Client: A loop phenylalanine, the first of an adjacent pair, stands out at this site on a lipase domain-containing protein from Brassicogethes aeneus.

The target is: MSLTVLSAAICTLLGAENTAPPPTYSLDSGYYSVITNDRQLCPPVRDFEVTYYYYSRANTSNPKVLKINDDNLFTASGFDINLPTKIFVHGFTQMHTSIDAQGVKDAYLSTVDCNLILVDARVLFAGINYIAAAHNVVPLGEYTAKFVCWLVSKGMPLSSLELIGMSLGGQTVGIIGQSMQCGKPPKVVAYDPAGPLFTGLPIDERLDSTDGDLVIVIHSNQGFFGYPSNCGDVDFYINTNPYDQPGCHLVQYLLENSFDVVGYLFCSHNYSWRVAVYAIYHPTAFPARQCNSSAEYKEGKCDGNDLQYLGDTVTSSLVANYKVSRMHSIGEIYNYKLEIADFDMNCWRLLILL

My starting minibinder is: DDEDDDEEIALSNFIDYQIALAEYLQAALDAGPDFDLSEYTEEEIMDAIDDDDDDDDDDDETPAEKAFRLFAKLVRAFRRYQKAARRRQRRRR

The two are predicted to dock like this:
């Protein structure tokens, strides 16, 4: 069975209402070639391929839909231009109801009074064809940049905007930041931004430190599913073994997680957003030391350096003070379990297992 | 040239991993409820993974047996990609 046929079947089983799933490429065709700035291998993003779900403290479970240039939906949503705005983009195979998106939403709405938007790009990132999904990052980012700038035109203060993304969504928020015609976002945060097919690309085709005034990257699986090296102003590297984060050993994971094979494969990658969400609730939970490399950290050469905390305590004034905007912060990460009451990620797992 | 070779190996192993994942997922769907990974012991799982034979010449294989074999092949492909990615990462230092 070709990957294209399997991707279409998965989209049908998930009940995708979109009539034009993202293009997929056969594994036999060699579509693994370098993505270039001027080449779009997928159809342009259409309105029905992306949905923007607006949450607030008044609507933590029943979001309102927003749409580019639809002033009636904006007015009806209750979007509050006096509040800061956070926008989250999910990654490969995920959707706005996935555990990472819902975890970020719940954490921020419980700790900050804000407008919170979950981007749903499930059709663009659907299936098992990672290569096709990776090719949709640029068109998704460009389309969402237009959505953000439309919100600015409706009165959203650019100065309070934060873009947040996981994996492919981490690369996507970079493209959003660099594509916005209404100005540069003050803050961009990426959770283990995707590595495969992005490694070594020019900065106009991936996330980098120029995509926001402050770009924070949280690495948990660097060099595997995550981008292998510094790509923000502040890069946090969780633990010293990016290939096997705590609780991610094969047999242990399967026994503890209902034999979730796909969950095992992405366990270390997903450690990034789990730590980041916990840090929203507990801003001092994850101390990190400034360090030039993982090797120097392992050798104890950074033991005397000042601590920083992974998460939202990093500010633009701290970045300006160092001039070395590519700080390597490698922290001691406490093993922990995050409980997310409103999350249901079983839809994807049930489809795969069934 | 060594850096280019490491990049090519890691990319090739990533592609092999993607193919193995697709094959496993299709086989698990085809087997349906007859495939239940929890029915295997830790020893059976590890023995299958440690077997380096990716060939599937057995025509008498049930759908559940195929899904289990492809699970093991997927884990082996995942580990080969992990090893190649780690080697690439070390050379960048």
């Amino acid at each position: 069975m070709s990957l294209t046929v399997l991707s279409a079947a998965i989209c049908t089983l998930l009940g995708a209402e979109n009539t034009a799933p993202p293009p997929t490429y056969s594994l036999d065709s060699g579509y693994y070639s370098v993505i270039t700035n001027d080449r779009q291998l997928c159809p342009p993003v259409r309105d029905f391929e992306v949905t923007y779900y607006y949450y607030s403290r008044a609507n933590t479970s029943n979001p309102k839909v927003l749409k580019i240039n639809d002033d009636n939906l904006f007015t009806a949503s209750g979007f509050d231009i006096n509040l800061p705005t956070k926008i989250f983009v999910h990654g490969f195979t995920q959707m706005h109801t996935s555990i990472d998106a819902q975890g970020v939403k719940d954490a921020y709405l419980s700790t900050v009074d804000c407008n919170l938007i979950l981007v749903d790009a499930r059709v663009l990132f659907a299936g098992i064809n990672y290569i096709a999904a990776a090719h949709n990052v640029v068109p998704l980012g460009e389309y969402t940049a237009k959505f953000v700038c439309w919100l600015v035109s409706k009165g959203m203060p650019l100065s309070s905007l934060e873009l947040i993304g996981m994996s492919l969504g981490g690369q996507t928020v970079g493209i959003i930041g660099q594509s916005m015609q209404c100005g540069k976002p003050p803050k961009v945060v990426a959770y283990d931004p995707a590595g495969p097919l992005f490694t070594g690309l020019p900065i106009d085709e991936r996330l980098d430190s120029t995509d926001g005034d402050l770009v924070i990257v949280i690495h948990s699986n660097q060099g595997f599913f995550g981008y292998p090296s510094n790509c923000g102003d502040v890069d946090f590297y969780i633990n010293t073994n990016p290939y096997d984060q705590p609780g991610c050993h094969l047999v242990q994971y399967l026994l503890e997680n209902s034999f979730d094979v796909v969950g095992y494969l992405f366990c270390s990658h997903n450690y990034s957003w789990r730590v980041a969400v916990y840090a929203i609730y507990h801003p001092t939970a994850f101390p990190a030391r400034q360090c030039n490399s993982s090797a120097e950290y392992k050798e104890g050469k950074c033991d005397g350096n000042d601590l920083q905390y992974l998460g939202d305590t990093v500010t633009s004034s701290l970045v300006a003070n160092y001039k070395v905007s590519r700080m390597h912060s490698i922290g001691e990460i406490y093993n922990y379990k995050l409980e997310i009451a409103d999350f249901d990620m079983n839809c994807w797992r049930l489809l795969i297992l069934l | 040239d060594d850096e280019d070779d490491d990049e090519e190996i890691a990319l090739s192993n990533f592609i092999d991993y993607q193919i193995a994942l697709a094959e496993y997922l299709q086989a698990a769907l085809d087997a349906g409820p007859d495939f239940d990974l929890s029915e295997y012991t830790e020893e059976e799982i590890m023995d299958a993974i440690d077997d380096d034979d990716d060939d599937d010449d057995d025509d008498d294989e049930t759908p559940a047996e195929k899904a289990f074999r492809l699970f093991a092949k997927l884990v082996r492909a995942f580990r080969r990609y992990q090893k190649a990615a780690r080697r690439r990462q070390r050379r960048r230092r």

Consultant: That is target Phe224, which lies with Phe225 against the binder's third helix. Every structure and binding effect here, however plausible, is computed rather than measured. Each round makes substitutions in the baseline, the best binder so far.

Client: Does p.Leu74Phe favour binding or disfavour it?

Consultant: It strongly disfavours predicted binding. Binder Leu74, in the third helix, only grazes target Val261 and Leu265. The variant has no reliable pose, so I can only infer that a rigid ring fits poorly here.

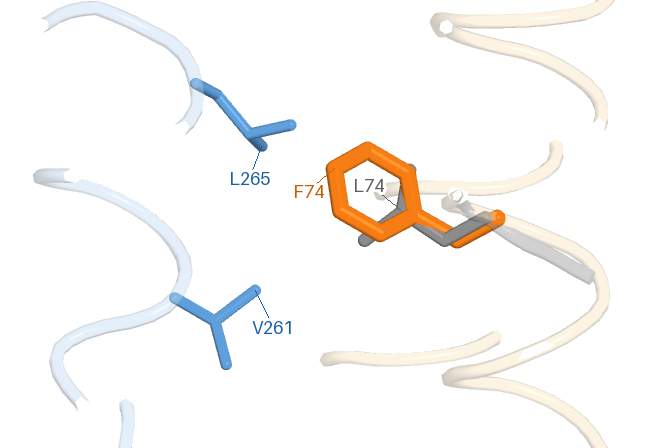
The p.Leu74Phe variant is overlaid on the earlier pose, with the old side chain gray, the new one orange, and target Val261 and Leu265 blue. Only one of the repeated predictions is pictured each time, with dashes for its possible hydrogen bonds; only those that persist from model to model count as bonds in the text.

Client: Comment on whether p.Tyr81His helps or hinders binding.

Consultant: It hinders modelled binding greatly, leaving no dependable placement. From the third helix, binder Tyr81 rests against target Phe224 and Phe225 and hydrogen-bonds to the Phe224 backbone. The shorter, more polar histidine probably cannot do both jobs.

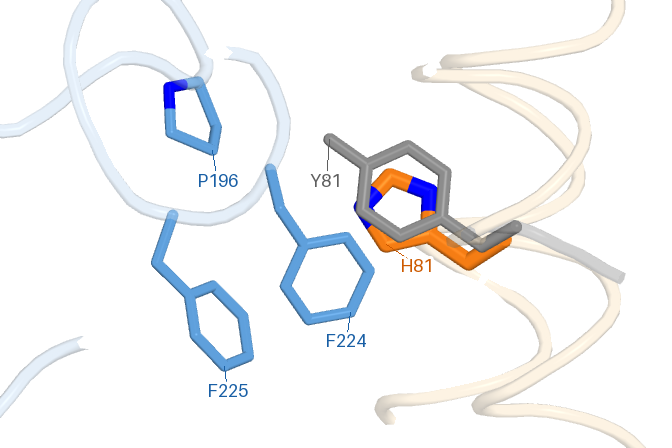
Here p.Tyr81His appears with target Pro196, Phe224 and Phe225.

Client: If we make p.Phe14Thr + p.Ile15Leu + p.Tyr17Asp + p.Arg79Val, do we lose affinity?

Consultant: Yes, predicted affinity falls steeply, and the pose is uncertain. In the first helix, binder Phe14 covers target Tyr130 and Pro196, while binder Tyr17 covers target Phe225 and Leu265. Binder Ile15 has no steady partner, and third-helix Arg79 merely brushes target Leu250. Replacing two rings with small polar groups is the likely cause, though this round cannot apportion blame.

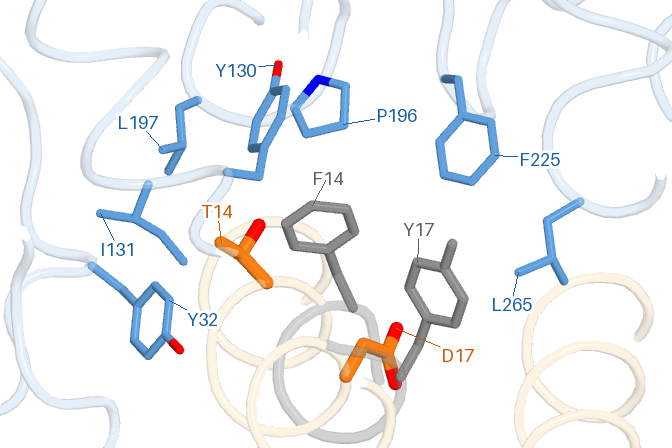
The substitutions p.Phe14Thr + p.Tyr17Asp are overlaid on the earlier pose near target Tyr130, Pro196, Phe225 and Leu265.

Client: Should I expect p.Leu21Asn to leave binding intact, or change it?

Consultant: Expect a large change for the worse, with no convincing pose. Binder Leu21, in the first helix, scarcely reaches target Leu265, which hardly explains the loss. Asparagine is polar and a poor helix former, so the binder's own fold may suffer.

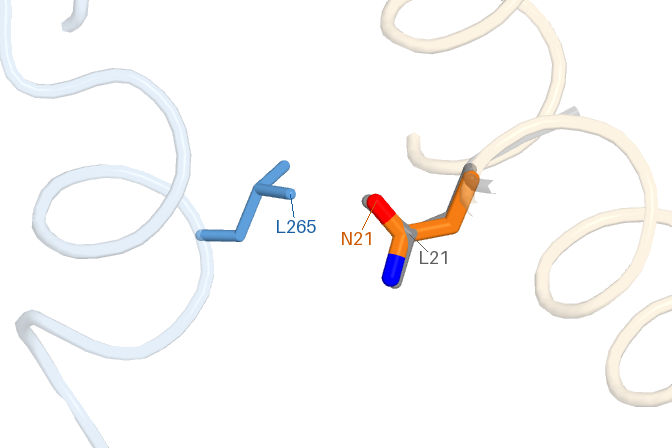
This view shows p.Leu21Asn beside target Leu265.

Client: Is the binder worse than the baseline after p.Ala22Ile + p.Leu74Met + p.Phe78Val + p.Gln82Trp?

Consultant: Yes, it is predicted to bind far worse, and its placement is unresolved. In the third helix, binder Phe78 spans target Phe224, Phe225, Tyr264 and Leu265, and binder Gln82 meets target Phe224 and Tyr243, hydrogen-bonding to the latter's backbone. Binder Ala22, in the first helix, sits against target Ile128. Valine probably cannot fill the ring's space, but any of the four substitutions could contribute.

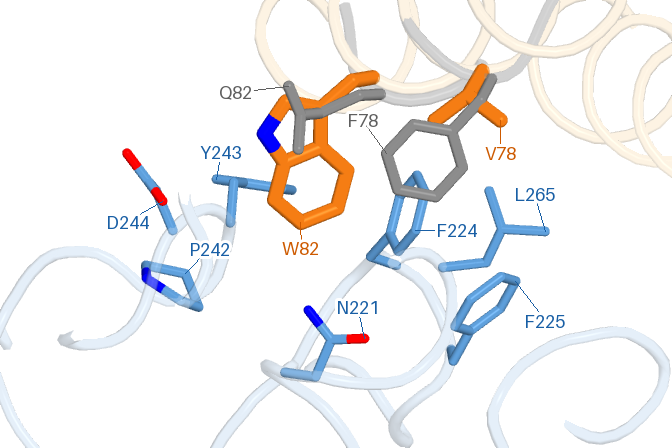
The substitutions p.Phe78Val + p.Gln82Trp are superimposed on the earlier pose among target Phe224, Phe225, Tyr243 and Leu265.

Client: Does the p.Leu74Tyr variant bind less or more avidly than the baseline?

Consultant: Far less avidly, the prediction says, again without a trustworthy pose. Both rings tried at binder position 74 fare badly, suggesting that leucine's light contact with target Val261 and Leu265 does not mean there is spare room.

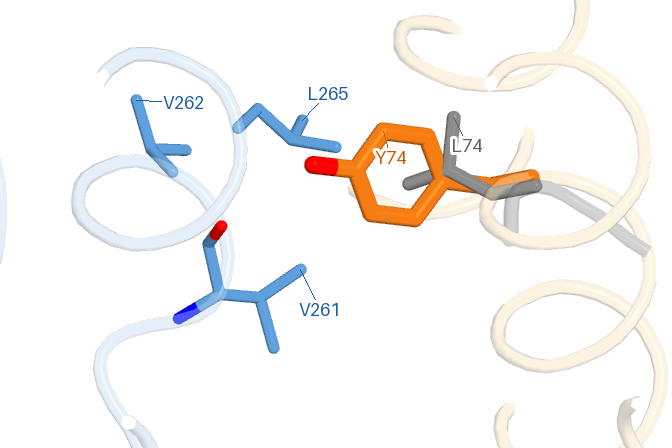
The p.Leu74Tyr variant is laid over the earlier pose beside target Val261, Val262 and Leu265.

Client: Does p.Phe14Asp favour or disfavour binding?

Consultant: It heavily disfavours computed binding, and no clear pose emerges. This isolates binder position 14, where aspartate presumably brings a charge that is costly to bury and cannot cover target Tyr130 and Pro196 as the ring does.

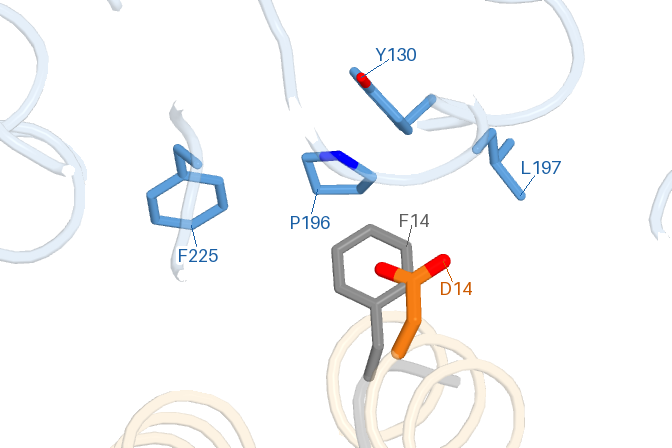
Target Tyr130, Pro196, Leu197 and Phe225 are drawn around p.Phe14Asp.

Client: Comment on which way p.Leu29Arg moves binding.

Consultant: It favours predicted binding and becomes the baseline. Binder Leu29, in the first helix, lies against target Leu354, whereas arginine finds no lasting partner. The pose shifts, and the binder loses both Gln18's hydrogen bond to the target Tyr130 backbone and Met46's contact with target Val251. These contacts do not explain the gain.

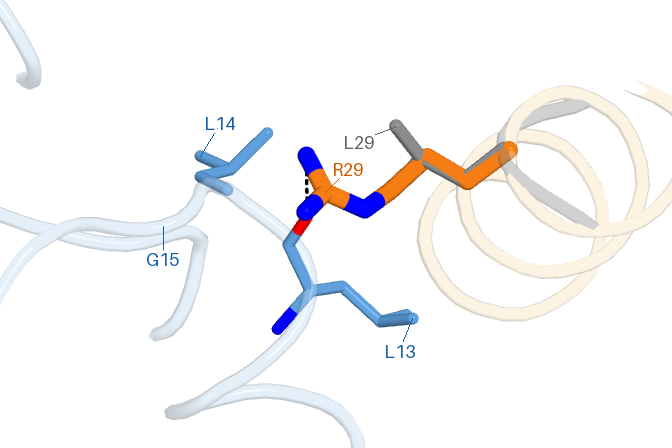
For p.Leu29Arg, the old binder is overlaid on the new pose near target Leu13, Leu14 and Gly15.

Client: If we add p.Phe71Leu, do we lose affinity?

Consultant: Yes, modelled affinity drops sharply. Either side chain reaches target Val261 from the binder's third helix, so the partner alone gives no explanation. The pose moves, however, and the larger ring may help seat that helix.

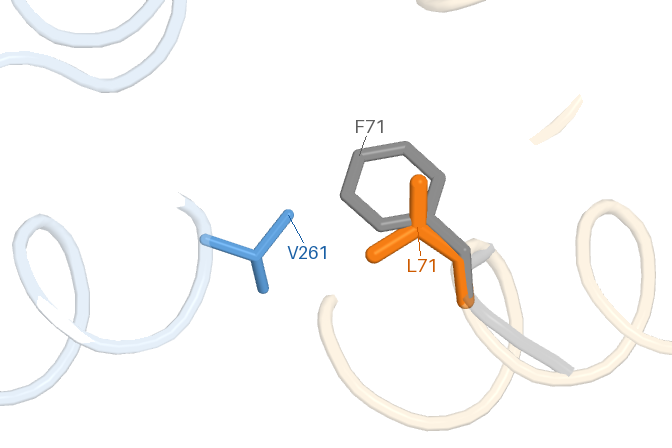
For p.Phe71Leu, the old binder is superimposed on the new pose beside target Val261.

Client: Should I expect p.Leu11Phe + p.Phe14Leu + p.Tyr24Arg + p.Gln26Asp to preserve binding or change it?

Consultant: Expect it to become much worse, with no credible pose. All four lie in the binder's first helix: Leu11 skims target Leu197, Phe14 covers target Tyr130 and Pro196, Tyr24 meets target Val261, and Gln26 has no regular contact. Losing two rings and putting charge near a valine could be responsible, but their effects are not separated.

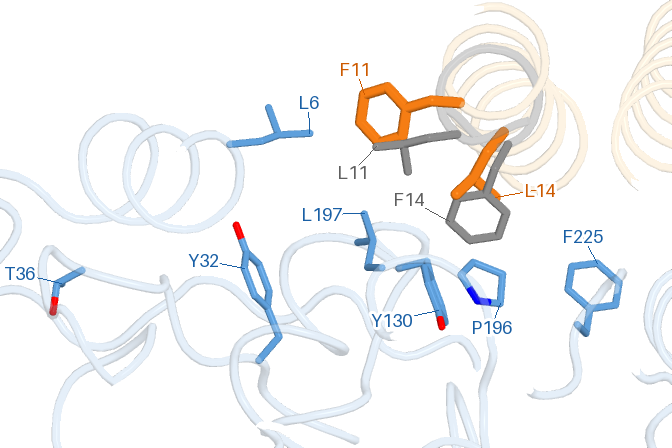
Here p.Leu11Phe + p.Phe14Leu appear with target Tyr130, Pro196, Leu197 and Phe225.

Client: Is it a worse binder than the baseline after p.Leu25Val?

Consultant: Yes, predicted binding is worse, though less drastically. Binder Leu25, in the first helix, lightly touches target Ile128 and Val262, while valine reaches only Ile128. Shorter reach or valine's weaker preference for helices may account for it.

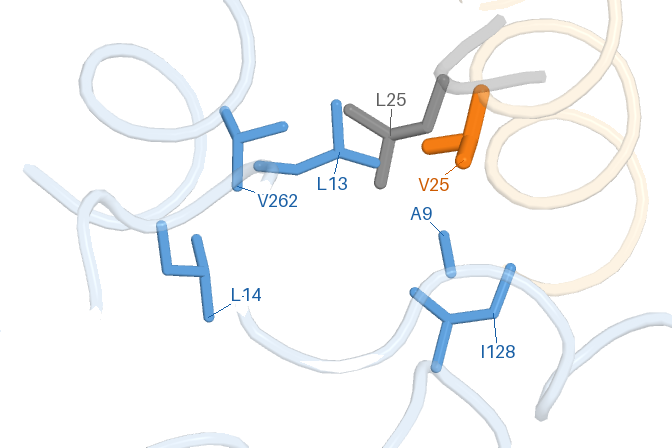
This view places p.Leu25Val among target Leu13, Leu14, Ile128 and Val262.

Client: Tell me whether p.Glu7Ile + p.Tyr17Arg + p.Phe71Leu + p.Tyr81Arg binds less or more avidly.

Consultant: Much less avidly in the model, with no settled placement. Binder Glu7, in the first helix, has no stable contact to lose. Binder Tyr17 and Tyr81 both lie against target Phe225, a nonpolar surface that probably suits arginine poorly. The set also includes p.Phe71Leu, already damaging alone, so the arginines' share is unknown.

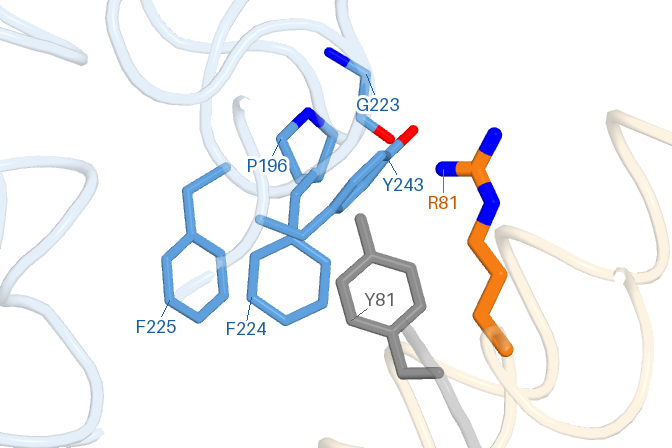
The p.Tyr81Arg substitution is overlaid on the earlier pose near target Gly223, Phe224, Phe225 and Tyr243.

Client: Does p.Gln82Lys favour binding or disfavour it?

Consultant: It favours predicted binding and joins Arg29 in the baseline. Binder Lys82 still lies against target Phe224 and Tyr243, but trades the hydrogen bond to the Tyr243 backbone for a salt bridge with target Asp244. That charge pairing plausibly outweighs both the lost bond and binder Gln89's lost packing against target Pro228.

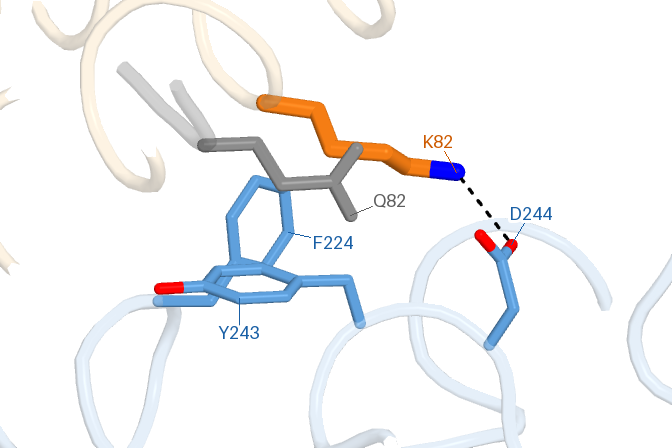
Target Phe224, Tyr243 and Asp244 are shown around p.Gln82Lys.

Client: Comment on whether p.Glu7Leu + p.Ile15Phe + p.Val75Ile + p.Arg88Phe favours or disfavours binding.

Consultant: It favours computed binding, and all four are kept. In the binder's first helix, Leu7 gains a contact with target Thr199, Phe15 meets target Ile131 and Leu197 whereas isoleucine meets target Leu6, and the unchanged Leu11 now reaches target Pro196.

In its third helix, Ile75 turns valine's glancing contact with target Leu250 into packing against Leu250 and Tyr264. Binder Phe88 gives up arginine's hydrogen bond to the target Gly223 backbone and rests on target Thr199. Broader nonpolar coverage probably helps, but no single substitution can take the credit.

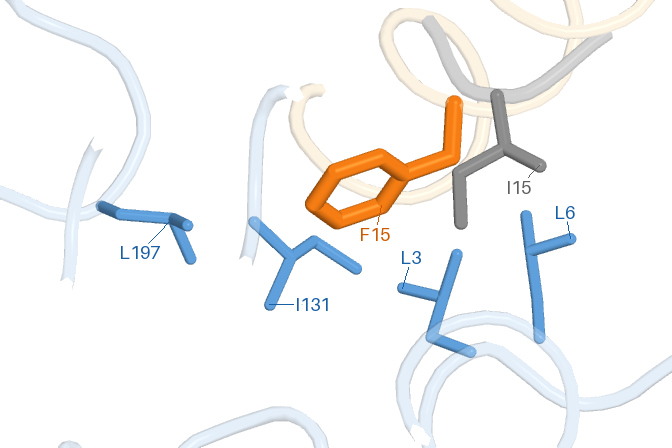
Here p.Ile15Phe appears with target Leu3, Leu6, Ile131 and Leu197.

Client: Which design is best overall?

Consultant: The one carrying p.Glu7Leu + p.Ile15Phe + p.Leu29Arg + p.Val75Ile + p.Gln82Lys + p.Arg88Phe. It is predicted to bind far better than the start, with a confidently modelled interface.

Its sequence is: DDEDDDLEIALSNFFDYQIALAEYLQAARDAGPDFDLSEYTEEEIMDAIDDDDDDDDDDDETPAEKAFRLFAKLIRAFRRYKKAARRFQRRRR

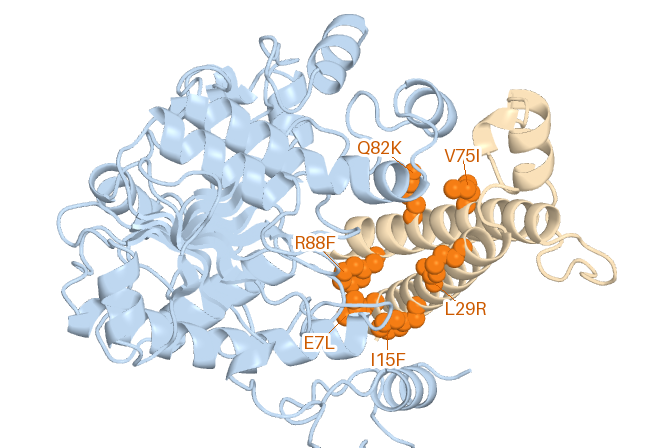
The whole final complex shows the target in pale blue, the binder in pale orange, and side chains that differ from the start as orange spheres.

Client: What does this target want from a binder?

Consultant: The predictions favour aromatic side chains over its nonpolar surface: binder Phe14 on target Tyr130 and Pro196, binder Phe71 on target Val261, and binder Tyr81 on target Phe224 and Phe225, with its backbone hydrogen bond. Binder Tyr17 and Phe78 also look central, though they change only in groups.

Around that core, they favour lysine at binder position 82 facing target Asp244, arginine at 29 for unclear reasons, and the hydrophobic set of Leu7, Phe15, Ile75 and Phe88. They also favour keeping the binder's leucines at 21, 25 and 74, however light their contacts seem. They argue against smaller or charged replacements for the core rings, asparagine at 21, valine at 25, and phenylalanine or tyrosine at 74.